Mutating a nanobody against a Methanohalophilus response regulator

The target is a response regulator from Methanohalophilus.

Target sequence: MHISEHPRIVIVEDEMIVAMGIKLKLESMGYVCSMVSNGLSALKVVRKQNPDVILMDIILKGEIDGVETAALIKKNYDIPLIFLTGDSSAETRERALAVSPAAFIEKPFMDIELKDAIENALYSRMIKPNIRRKYSIRL

Starting nanobody, numbered sequentially along the chain: QVQLVESGGGLVQAGGSLRLSCAASGISGTLDFMAWYRQDPGKQRALVARILESGLATYDDSVKGRFTISRDNAKNTVHLQMNSLKPEDTAVYYCNALRFEDIKLYWGQGTQVTVSS

Computed backbone of the complex, before any changes:
């Protein structure tokens, strides 16, 4: 596994305006982003694109919810996954924690919260054995 | 090719119980999730319950506490134990499954459940 020069992020969010807002912010930070609005499409895009990080809304419309989608991805890929949560019960949060996400971010969130979570997830992948570093670690 | 076959439907009095079963054939390996949907006349199919290979289950609010989904991964079968049935539970019940290898949903032909008052 390697980190590309422009890390690729898949955004799984069924509200188009929210997804576009996240995409524009992340693109301004130098990331390459794709958006999908449901779990089955997320599975297909992750298989096709092999992204570096996944942003997953816990609440998704469609055949599978965000927690179920995340569980399927984590079963089949070693890709850090960050949950975005706007309103979740203790039961939903417990289900989501069982997937072992890289982070939770509550909506509404500040840009720095999102940036830090993504950078931490990318950094954790870089220091694993057999991962080539794409970012200079100088200092 | 993947085929899903339901059984266990029928006529039952309100307050009674039924156990639906669904067997998958034509696959090698385990289905990633299996589920039950139901369809009222004139309406779209709606989720009743879903269960992942891991055992993680999701229920529609209208059936929580009354219905229990379970699966046997070795046999690729899913069951729905339906207790405390109400006339409102009358519907055609469909087995549904996902195979991750092709990210494709499979559907059974449906089994009728009728709950008389």
């Amino acid at each position: 596994m390697h980190i590309s020069e422009h890390p690729r992020i898949v955004i799984v969010e069924d509200e188009m305006i929210v997804a576009m807002g996240i995409k524009l912010k992340l693109e301004s930070m130098g990331y390459v982003c794709s958006m999908v609005s449901n779990g089955l499409s997320a599975l297909k895009v992750v298989r096709k694109q092999n992204p570096d990080v996944i942003l997953m809304d816990i609440i998704l419309k469609g055949e599978i919810d965000g927690v179920e989608t995340a569980a399927l991805i984590k079963k089949n890929y070693d890709i850090p996954l960050i949950f975005l949560t706007g309103d979740s019960s203790a039961e939903t949060r417990e289900r989501a924690l069982a997937v072992s996400p890289a982070a939770f971010i509550e909506k509404p969130f500040m840009d720095i919260e999102l940036k830090d979570a993504i950078e931490n997830a990318l950094y954790s992948r870089m220091i694993k054995p057999n991962i080539r570093r794409k970012y200079s670690i100088r200092l | 090719q993947v085929q899903l076959v339901e059984s266990g439907g029928g006529l039952v009095q309100a307050g009674g119980s039924l156990r639906l079963s669904c067997a998958a054939s034509g696959i090698s390996g385990t289905l990633d999730f299996m589920a039950w949907y139901r369809q009222d006349p004139g309406k779209q199919r709606a989720l009743v319950a879903r269960i992942l290979e891991s055992g993680l289950a999701t229920y529609d609010d209208s059936v929580k506490g009354r219905f229990t989904i379970s699966r046997d991964n070795a046999k690729n079968t899913v069951h729905l134990q339906m207790n405390s049935l109400k006339p409102e539970d009358t519907a055609v019940y469909y087995c549904n499954a996902l195979r991750f290898e092709d990210i494709k949903l499979y559907w059974g032909q449906g089994t009728q459940v009728t709950v008389s008052s």

However plausible they look, all structures and binding effects here are computed rather than measured.

Problem. In the starting binder, D32 lies against target L72 and forms a salt bridge with K75, and F33 touches target I64. Binder F100 contacts target L43, R47, N76 and Y77, and L105 meets target L40 and E63. Give me a call on D32→V + F33→N + F100→Y + L105→P: keep, cut, or indifferent?

Solution. Cut; predicted binding worsens greatly. No reliable bound structure emerges, so the blame cannot be assigned. The starting design remains the parent sequence, the one from which the next variant is made.

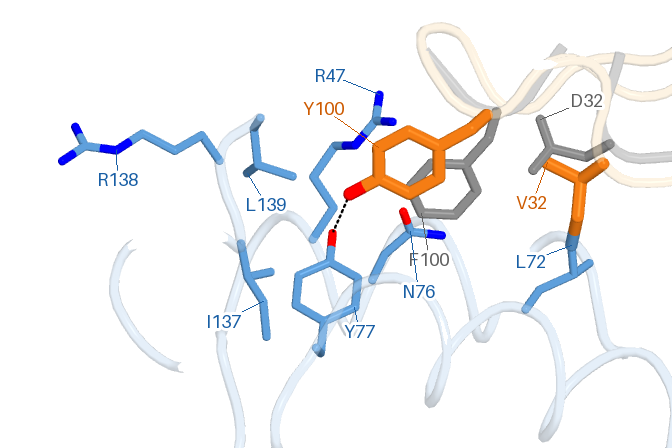
F100→Y and D32→V (old side chains gray, new orange), with target residues including R47, L72, N76 and Y77 (blue). The close-ups each come from a single predicted structure, whose polar contacts are dashed; a bond that most other predictions lack is treated as absent in the text.

Problem. Binder G29, in CDR1, has no lasting contact with the target, while the backbone of E101, in CDR3, hydrogen-bonds to target R47. Does G29→V + E101→R compromise recognition of the target?

Solution. Yes, predicted recognition is severely compromised, and the variant is dropped. Its placement is uncertain. An arginine may be repelled by target R47, or valine may restrict a bend that glycine allows.

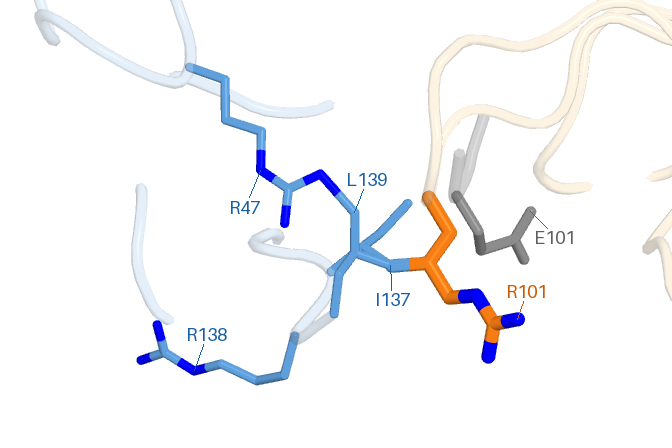
E101→R, with target R47, I137, R138 and L139.

Problem. Binder F33 touches target I64, and A57 has no steady partner. In CDR3, I103 rests on target L43, K44 and R47, and L105 on target L40 and E63. Judge the F33→W + A57→I + I103→M + L105→Q variant: does binding drop?

Solution. No, predicted binding climbs sharply, and this becomes the parent sequence. W33 spans target L40, I64 and L72, and M103 retains target L43 and K44. I57 grazes target R95, as Q105 does target L40 and E63. Binder L52 gains target L72, and L56 gains target V67 and E68, although D32 loses its packing and salt bridge and F100 its backbone hydrogen bond. Tryptophan's larger ring plausibly covers the hydrophobic patch better, but its effect is not isolated.

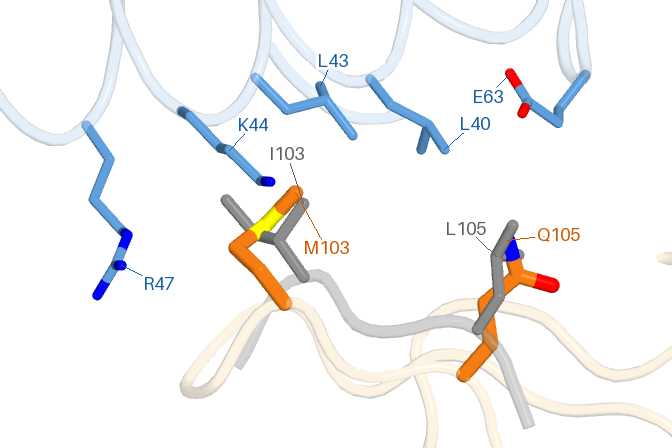
I103→M and L105→Q, with target L40, L43, K44, R47 and E63.

Problem. Neither D102 nor K104, in the binder's CDR3, touches the target consistently. Is binding worse or better with D102→S + K104→E?

Solution. Better, by prediction, and both mutations join the parent sequence. The new residues also make no steady contact, but their neighbors gain: F100 reaches target L72, M103 meets target R47, and Q105 hydrogen-bonds to target E63. The benefit may come indirectly, through the loop's shape.

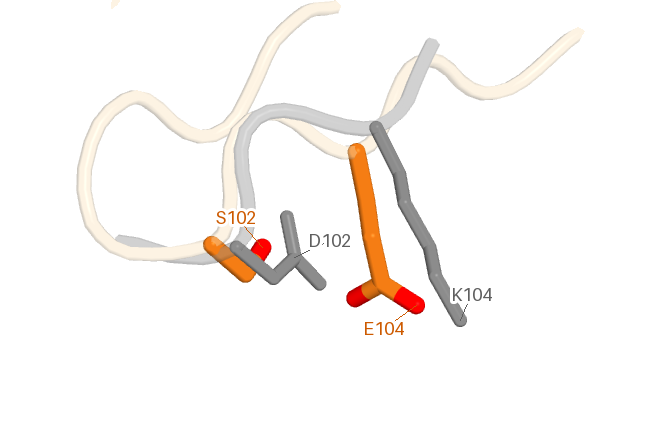
D102→S and K104→E, with no target residue near enough to draw.

Problem. In CDR2, S54 brushes target A71 and L56 lies on target V67 and E68. In CDR3, L98 grazes target L43, and F100 sits among target L43, R47, L72, N76 and Y77. Is S54→R + L56→Y + L98→I + F100→L expected to be affinity-enhancing or affinity-reducing?

Solution. Expected to be strongly reducing, so the parent sequence stays. R54 meets target K75, Y56 shifts to target V99, I98 grazes target L40, and L100 keeps only target L43 and L72. Binder D32 regains its salt bridge, but M103 loses target L43. Thinner packing across both loops may be the cause.

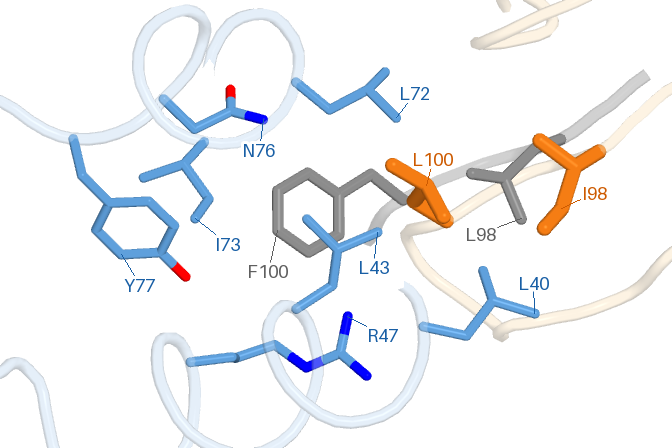
F100→L and L98→I, with target residues including L40, L43, L72 and Y77.

Problem. Binder R50 forms a salt bridge with target E68 and hydrogen-bonds to the backbone of target E63. L56 covers target V67 and E68. Suppose R50→I + L56→Y were introduced. What would happen to binding?

Solution. It is predicted to weaken greatly, and neither mutation is kept. No dependable complex emerges. Isoleucine supplies neither arginine's charge nor its side-chain hydrogen bonds, a likely cost, though Y56 may contribute.

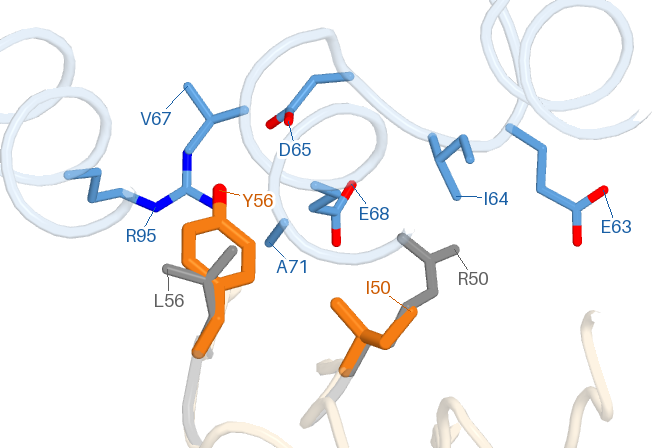
L56→Y and R50→I overlaid on the parent's pose, with target residues including E63, V67 and E68.

Problem. Binder L52 rests on target E68 and L72, and F100 occupies its site around target L43 and Y77. Give me a call on L52→N + F100→Y: keep, cut, or indifferent?

Solution. Cut; predicted binding worsens. The binder is modelled in a different place, with N52 and Y100 hydrogen-bonding to target E119 and Y100 also against target P7, L122 and M126. Added polarity may make the original, partly hydrophobic site less attractive.

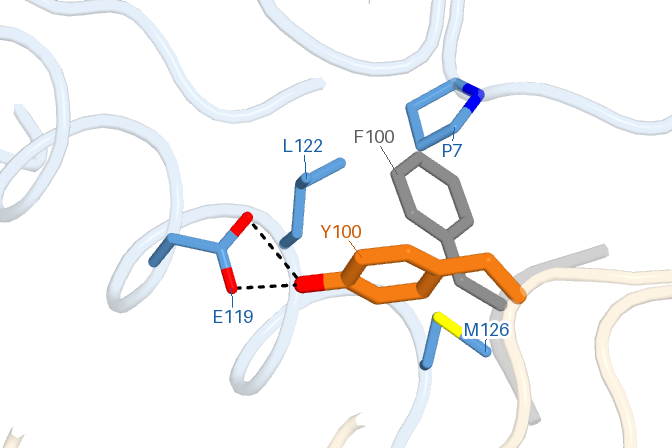
F100→Y with the binders overlaid, beside target P7, E119, L122 and M126.

Problem. Binder L52 contacts target E68 and L72, and the E101 backbone bonds to target R47. Does L52→P + E101→P compromise recognition?

Solution. Yes, computed recognition suffers badly, and the parent sequence stands. The binder docks differently, with P52 lacking a steady partner and P101 against target P7, G30 and Y31. Proline restricts the backbone, so either loop may be distorted.

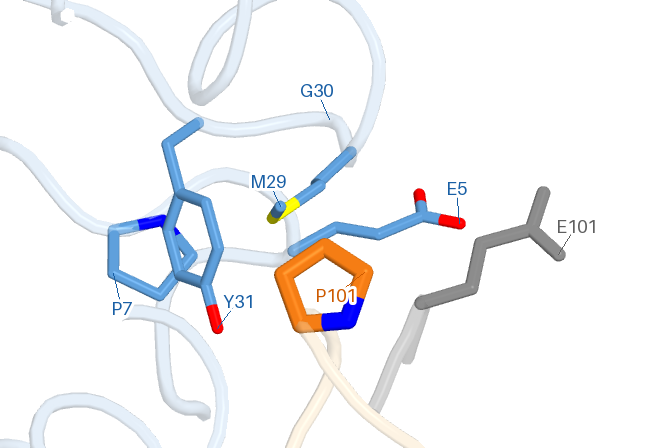
E101→P with the binders overlaid, beside target E5, P7, M29, G30 and Y31.

Problem. Binder E53 lies against target K75 in a salt bridge, and I57 just reaches target R95. Judge the E53→Q + I57→D variant: does binding drop?

Solution. No, predicted binding holds about steady, and the parent sequence is retained. Q53 still leans on target K75 without the charge pairing, and D57 only grazes target R95. This salt bridge appears dispensable.

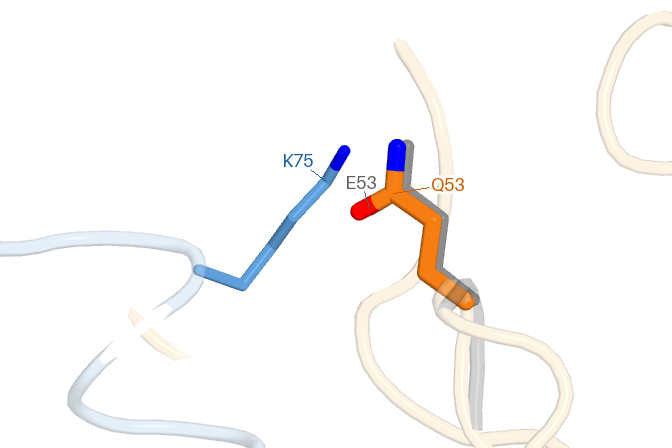
E53→Q, with target K75.

Problem. Binder L52 and L56 together cover target V67, E68 and L72. F100 sits around target L43 and Y77, and Q105 hydrogen-bonds to target E63. Is binding worse or better with L52→Y + L56→H + F100→I + Q105→H?

Solution. Far worse in the prediction, so the variant is discarded. It has no trustworthy placement to explain why, though rings may fit poorly where the leucines sit.

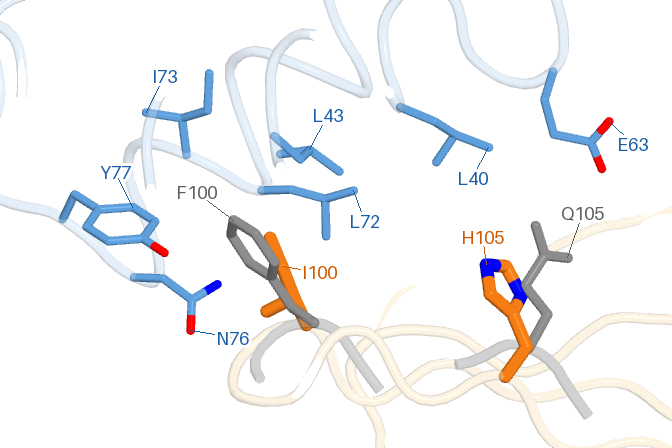
F100→I and Q105→H, with target residues including L40, L43, E63 and L72.

Problem. Binder E101 bonds through its backbone to target R47, and Q105 bonds to target E63. Is E101→D + Q105→N expected to enhance or reduce affinity?

Solution. Expected to reduce it, and neither mutation is kept. D101 preserves the backbone bond, but N105 loses target E63, and binder E53 loses its packing against target K75. Both side chains shorten by one carbon, and asparagine probably falls short of its partner.

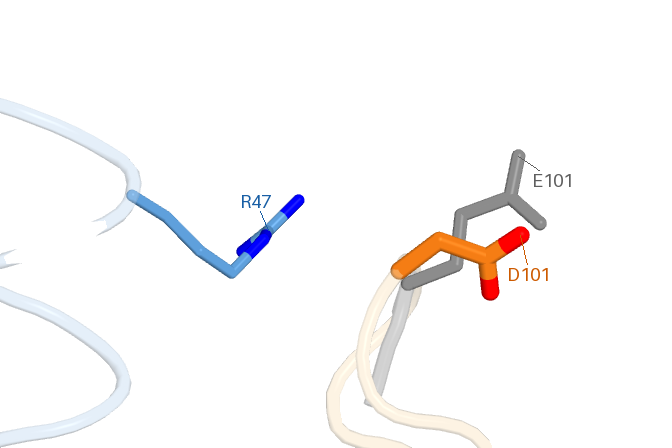
E101→D, with target R47.

Problem. Binder D32 skims target L72 and N76, L56 covers target V67 and E68, and T58 hydrogen-bonds to target E68 and R95. F100 sits around target L43 and Y77. Suppose D32→K + L56→G + T58→I + F100→Y were introduced. What would happen?

Solution. Modelled binding would weaken severely, leaving the parent sequence in place. No clear docking is found. Removing the leucine side chain and the threonine hydroxyl could loosen the hold around target E68, but the other mutations may matter too.

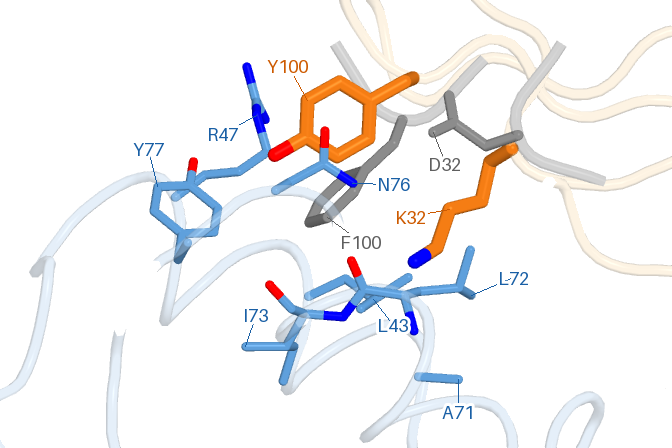
F100→Y and D32→K overlaid on the parent's pose, with target residues including L43, L72, N76 and Y77.

Problem. Binder D32 only brushes target L72 and N76, as L98 does target L43. Give me a call on D32→N + L98→G: keep, cut, or indifferent?

Solution. Cut; predicted binding worsens greatly, with no settled complex. Such light contacts do not explain the loss. Perhaps L98 supports CDR3 from within, and glycine leaves the loop too flexible.

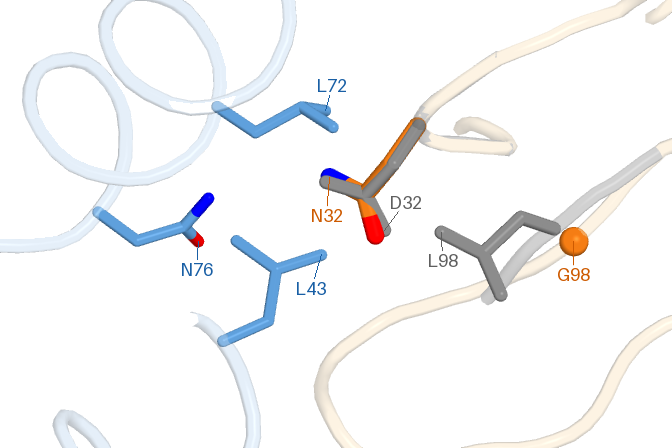
D32→N and L98→G overlaid on the parent's pose, with target L43, L72 and N76.

Problem. Binder R50, L52 and T58 all contact target E68, and the E101 backbone bonds to target R47. Does R50→Y + L52→F + T58→P + E101→D compromise recognition?

Solution. Yes, predicted recognition is heavily compromised, and the variant is set aside. It cannot be placed reliably. Losing both the positive charge and the threonine hydroxyl that face target E68 is a plausible reason.

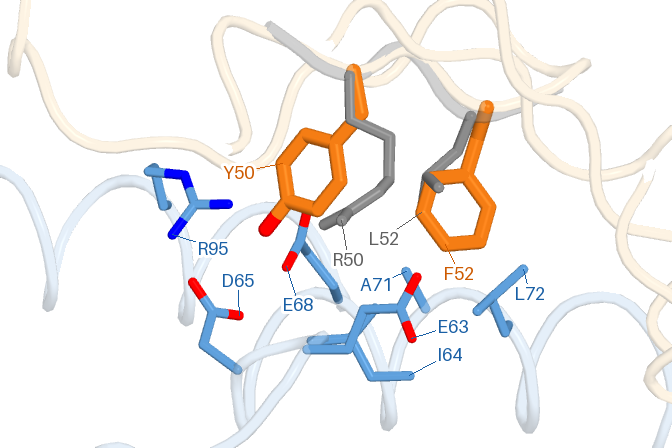
L52→F and R50→Y overlaid on the parent's pose, with target residues including E63, E68 and L72.

Problem. Binder L52 rests on target E68 and L72, and I57 grazes target R95. F100 sits around target L43 and Y77, and E101 bonds to target R47. Judge the L52→Y + I57→T + F100→R + E101→D variant: does binding drop?

Solution. Yes, computed binding drops steeply, and nothing carries forward. The bound arrangement is unresolved. Arginine may be unwelcome among the target's leucines and near its R47, and Y52 may crowd the interface.

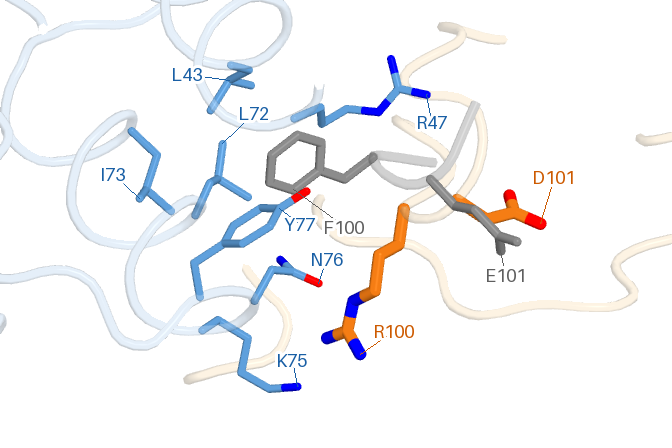
F100→R and E101→D overlaid on the parent's pose, with target residues including L43, R47 and L72.

Problem. Binder T58 presses on target E68 and hydrogen-bonds to it and to target R95. F100 touches target L43, R47, L72, N76 and Y77. Is binding worse or better with T58→S + F100→I?

Solution. Neither; predicted binding is about unchanged, and the parent sequence stays. S58 preserves the hydrogen bonds, suggesting that the hydroxyl is what matters. I100 keeps only target L72, and M103 loses target R47, so the ring's broad contact seems less essential than it looks.

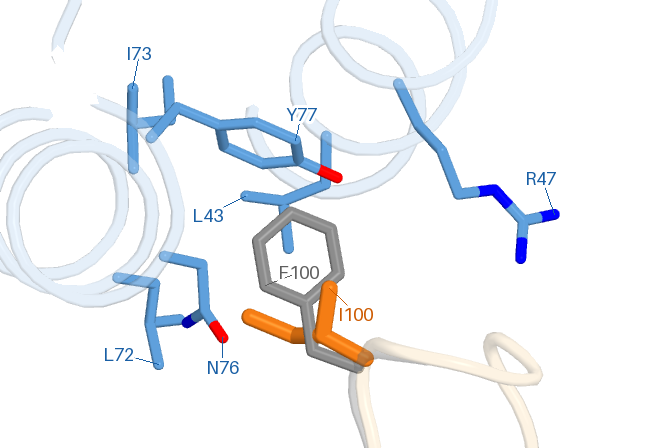
F100→I, with target L43, R47, L72, I73, N76 and Y77.

Problem. Binder D32 lightly touches target L72 and N76, as I57 does target R95. Is D32→N + I57→T expected to be affinity-enhancing or affinity-reducing?

Solution. Expected to be neither, and it is not adopted. N32 keeps the light contacts, and the T57 backbone hydrogen-bonds to target R95. Binder R50 gains target I64 and E53 bonds to target N76, without evident benefit. Since D32→N is tolerated here, L98→G is the likelier cause of their earlier joint loss.

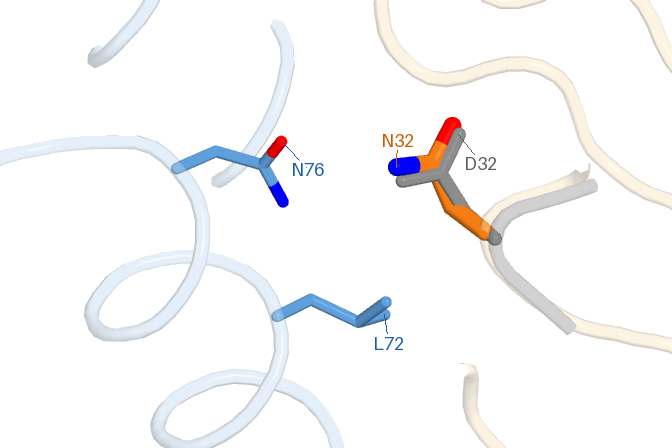
D32→N, with target L72 and N76.

Problem. Binder R50 pairs with target E68 and the E63 backbone, while L52 lies on target E68 and L72. Suppose R50→W + L52→I were introduced. What would happen to binding?

Solution. It is predicted to weaken sharply, and the variant is dropped. No convincing complex forms. Every variant replacing R50 fares very poorly, which suggests its charge and hydrogen bonding matter, although it is never changed alone.

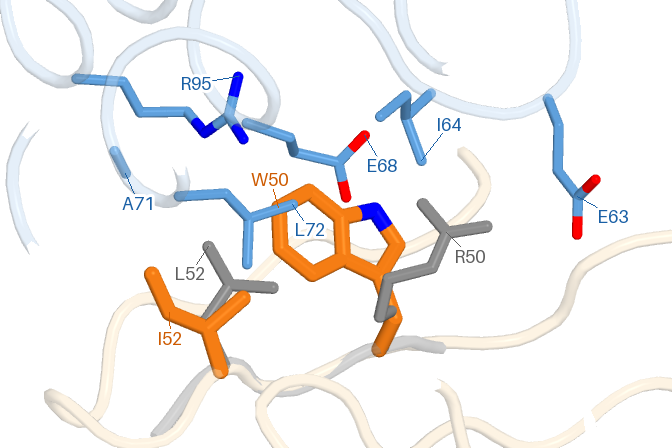
R50→W and L52→I overlaid on the parent's pose, with target residues including E63, E68 and L72.

The best design overall carries F33→W + A57→I + D102→S + I103→M + K104→E + L105→Q. It is predicted to bind far better than the start, through a confidently modelled interface.

Final sequence: QVQLVESGGGLVQAGGSLRLSCAASGISGTLDWMAWYRQDPGKQRALVARILESGLITYDDSVKGRFTISRDNAKNTVHLQMNSLKPEDTAVYYCNALRFESMEQYWGQGTQVTVSS

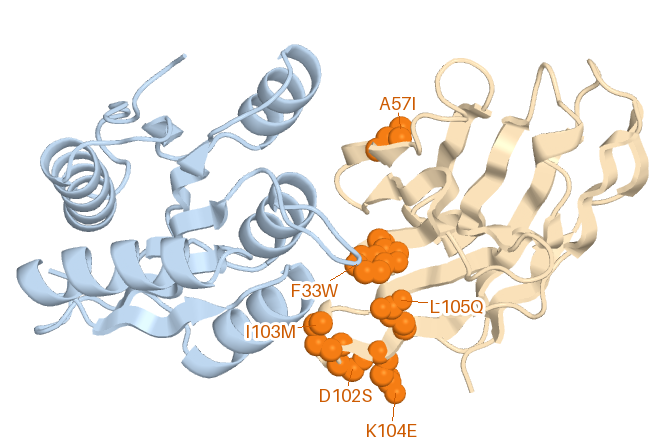
The whole final complex, with the target pale blue, the binder pale orange and side chains that differ from the start as orange spheres.

The predictions favor a binder that covers the target's hydrophobic surface and meets the charged residues beside it with polar partners. Binder W33 offers a large ring to target L40, I64 and L72. Leucines at binder positions 52 and 56 cover target V67, E68 and L72, and M103 lies along target L43, K44 and R47. Position 100 suits a hydrophobic side chain: phenylalanine, or isoleucine in the company of S58.

On the polar side, the predictions favor arginine at 50 for target E68 and the E63 backbone, and a small hydroxyl side chain at 58 for target E68 and R95. Glutamine at 105 has the reach to join the binder's framework Y37 in bonding to target E63, while the backbone at 101 holds target R47. Binder S102 and E104 help as a pair, apparently indirectly, whereas salt bridges to target K75 seem optional.

The predictions argue against replacing binder R50, L52 or L56, shortening Q105, putting glycine at 98, placing tyrosine at 100 or arginine at 100 or 101, and adding proline to the contact loops. Each of these warnings is an inference from mutations made in combination.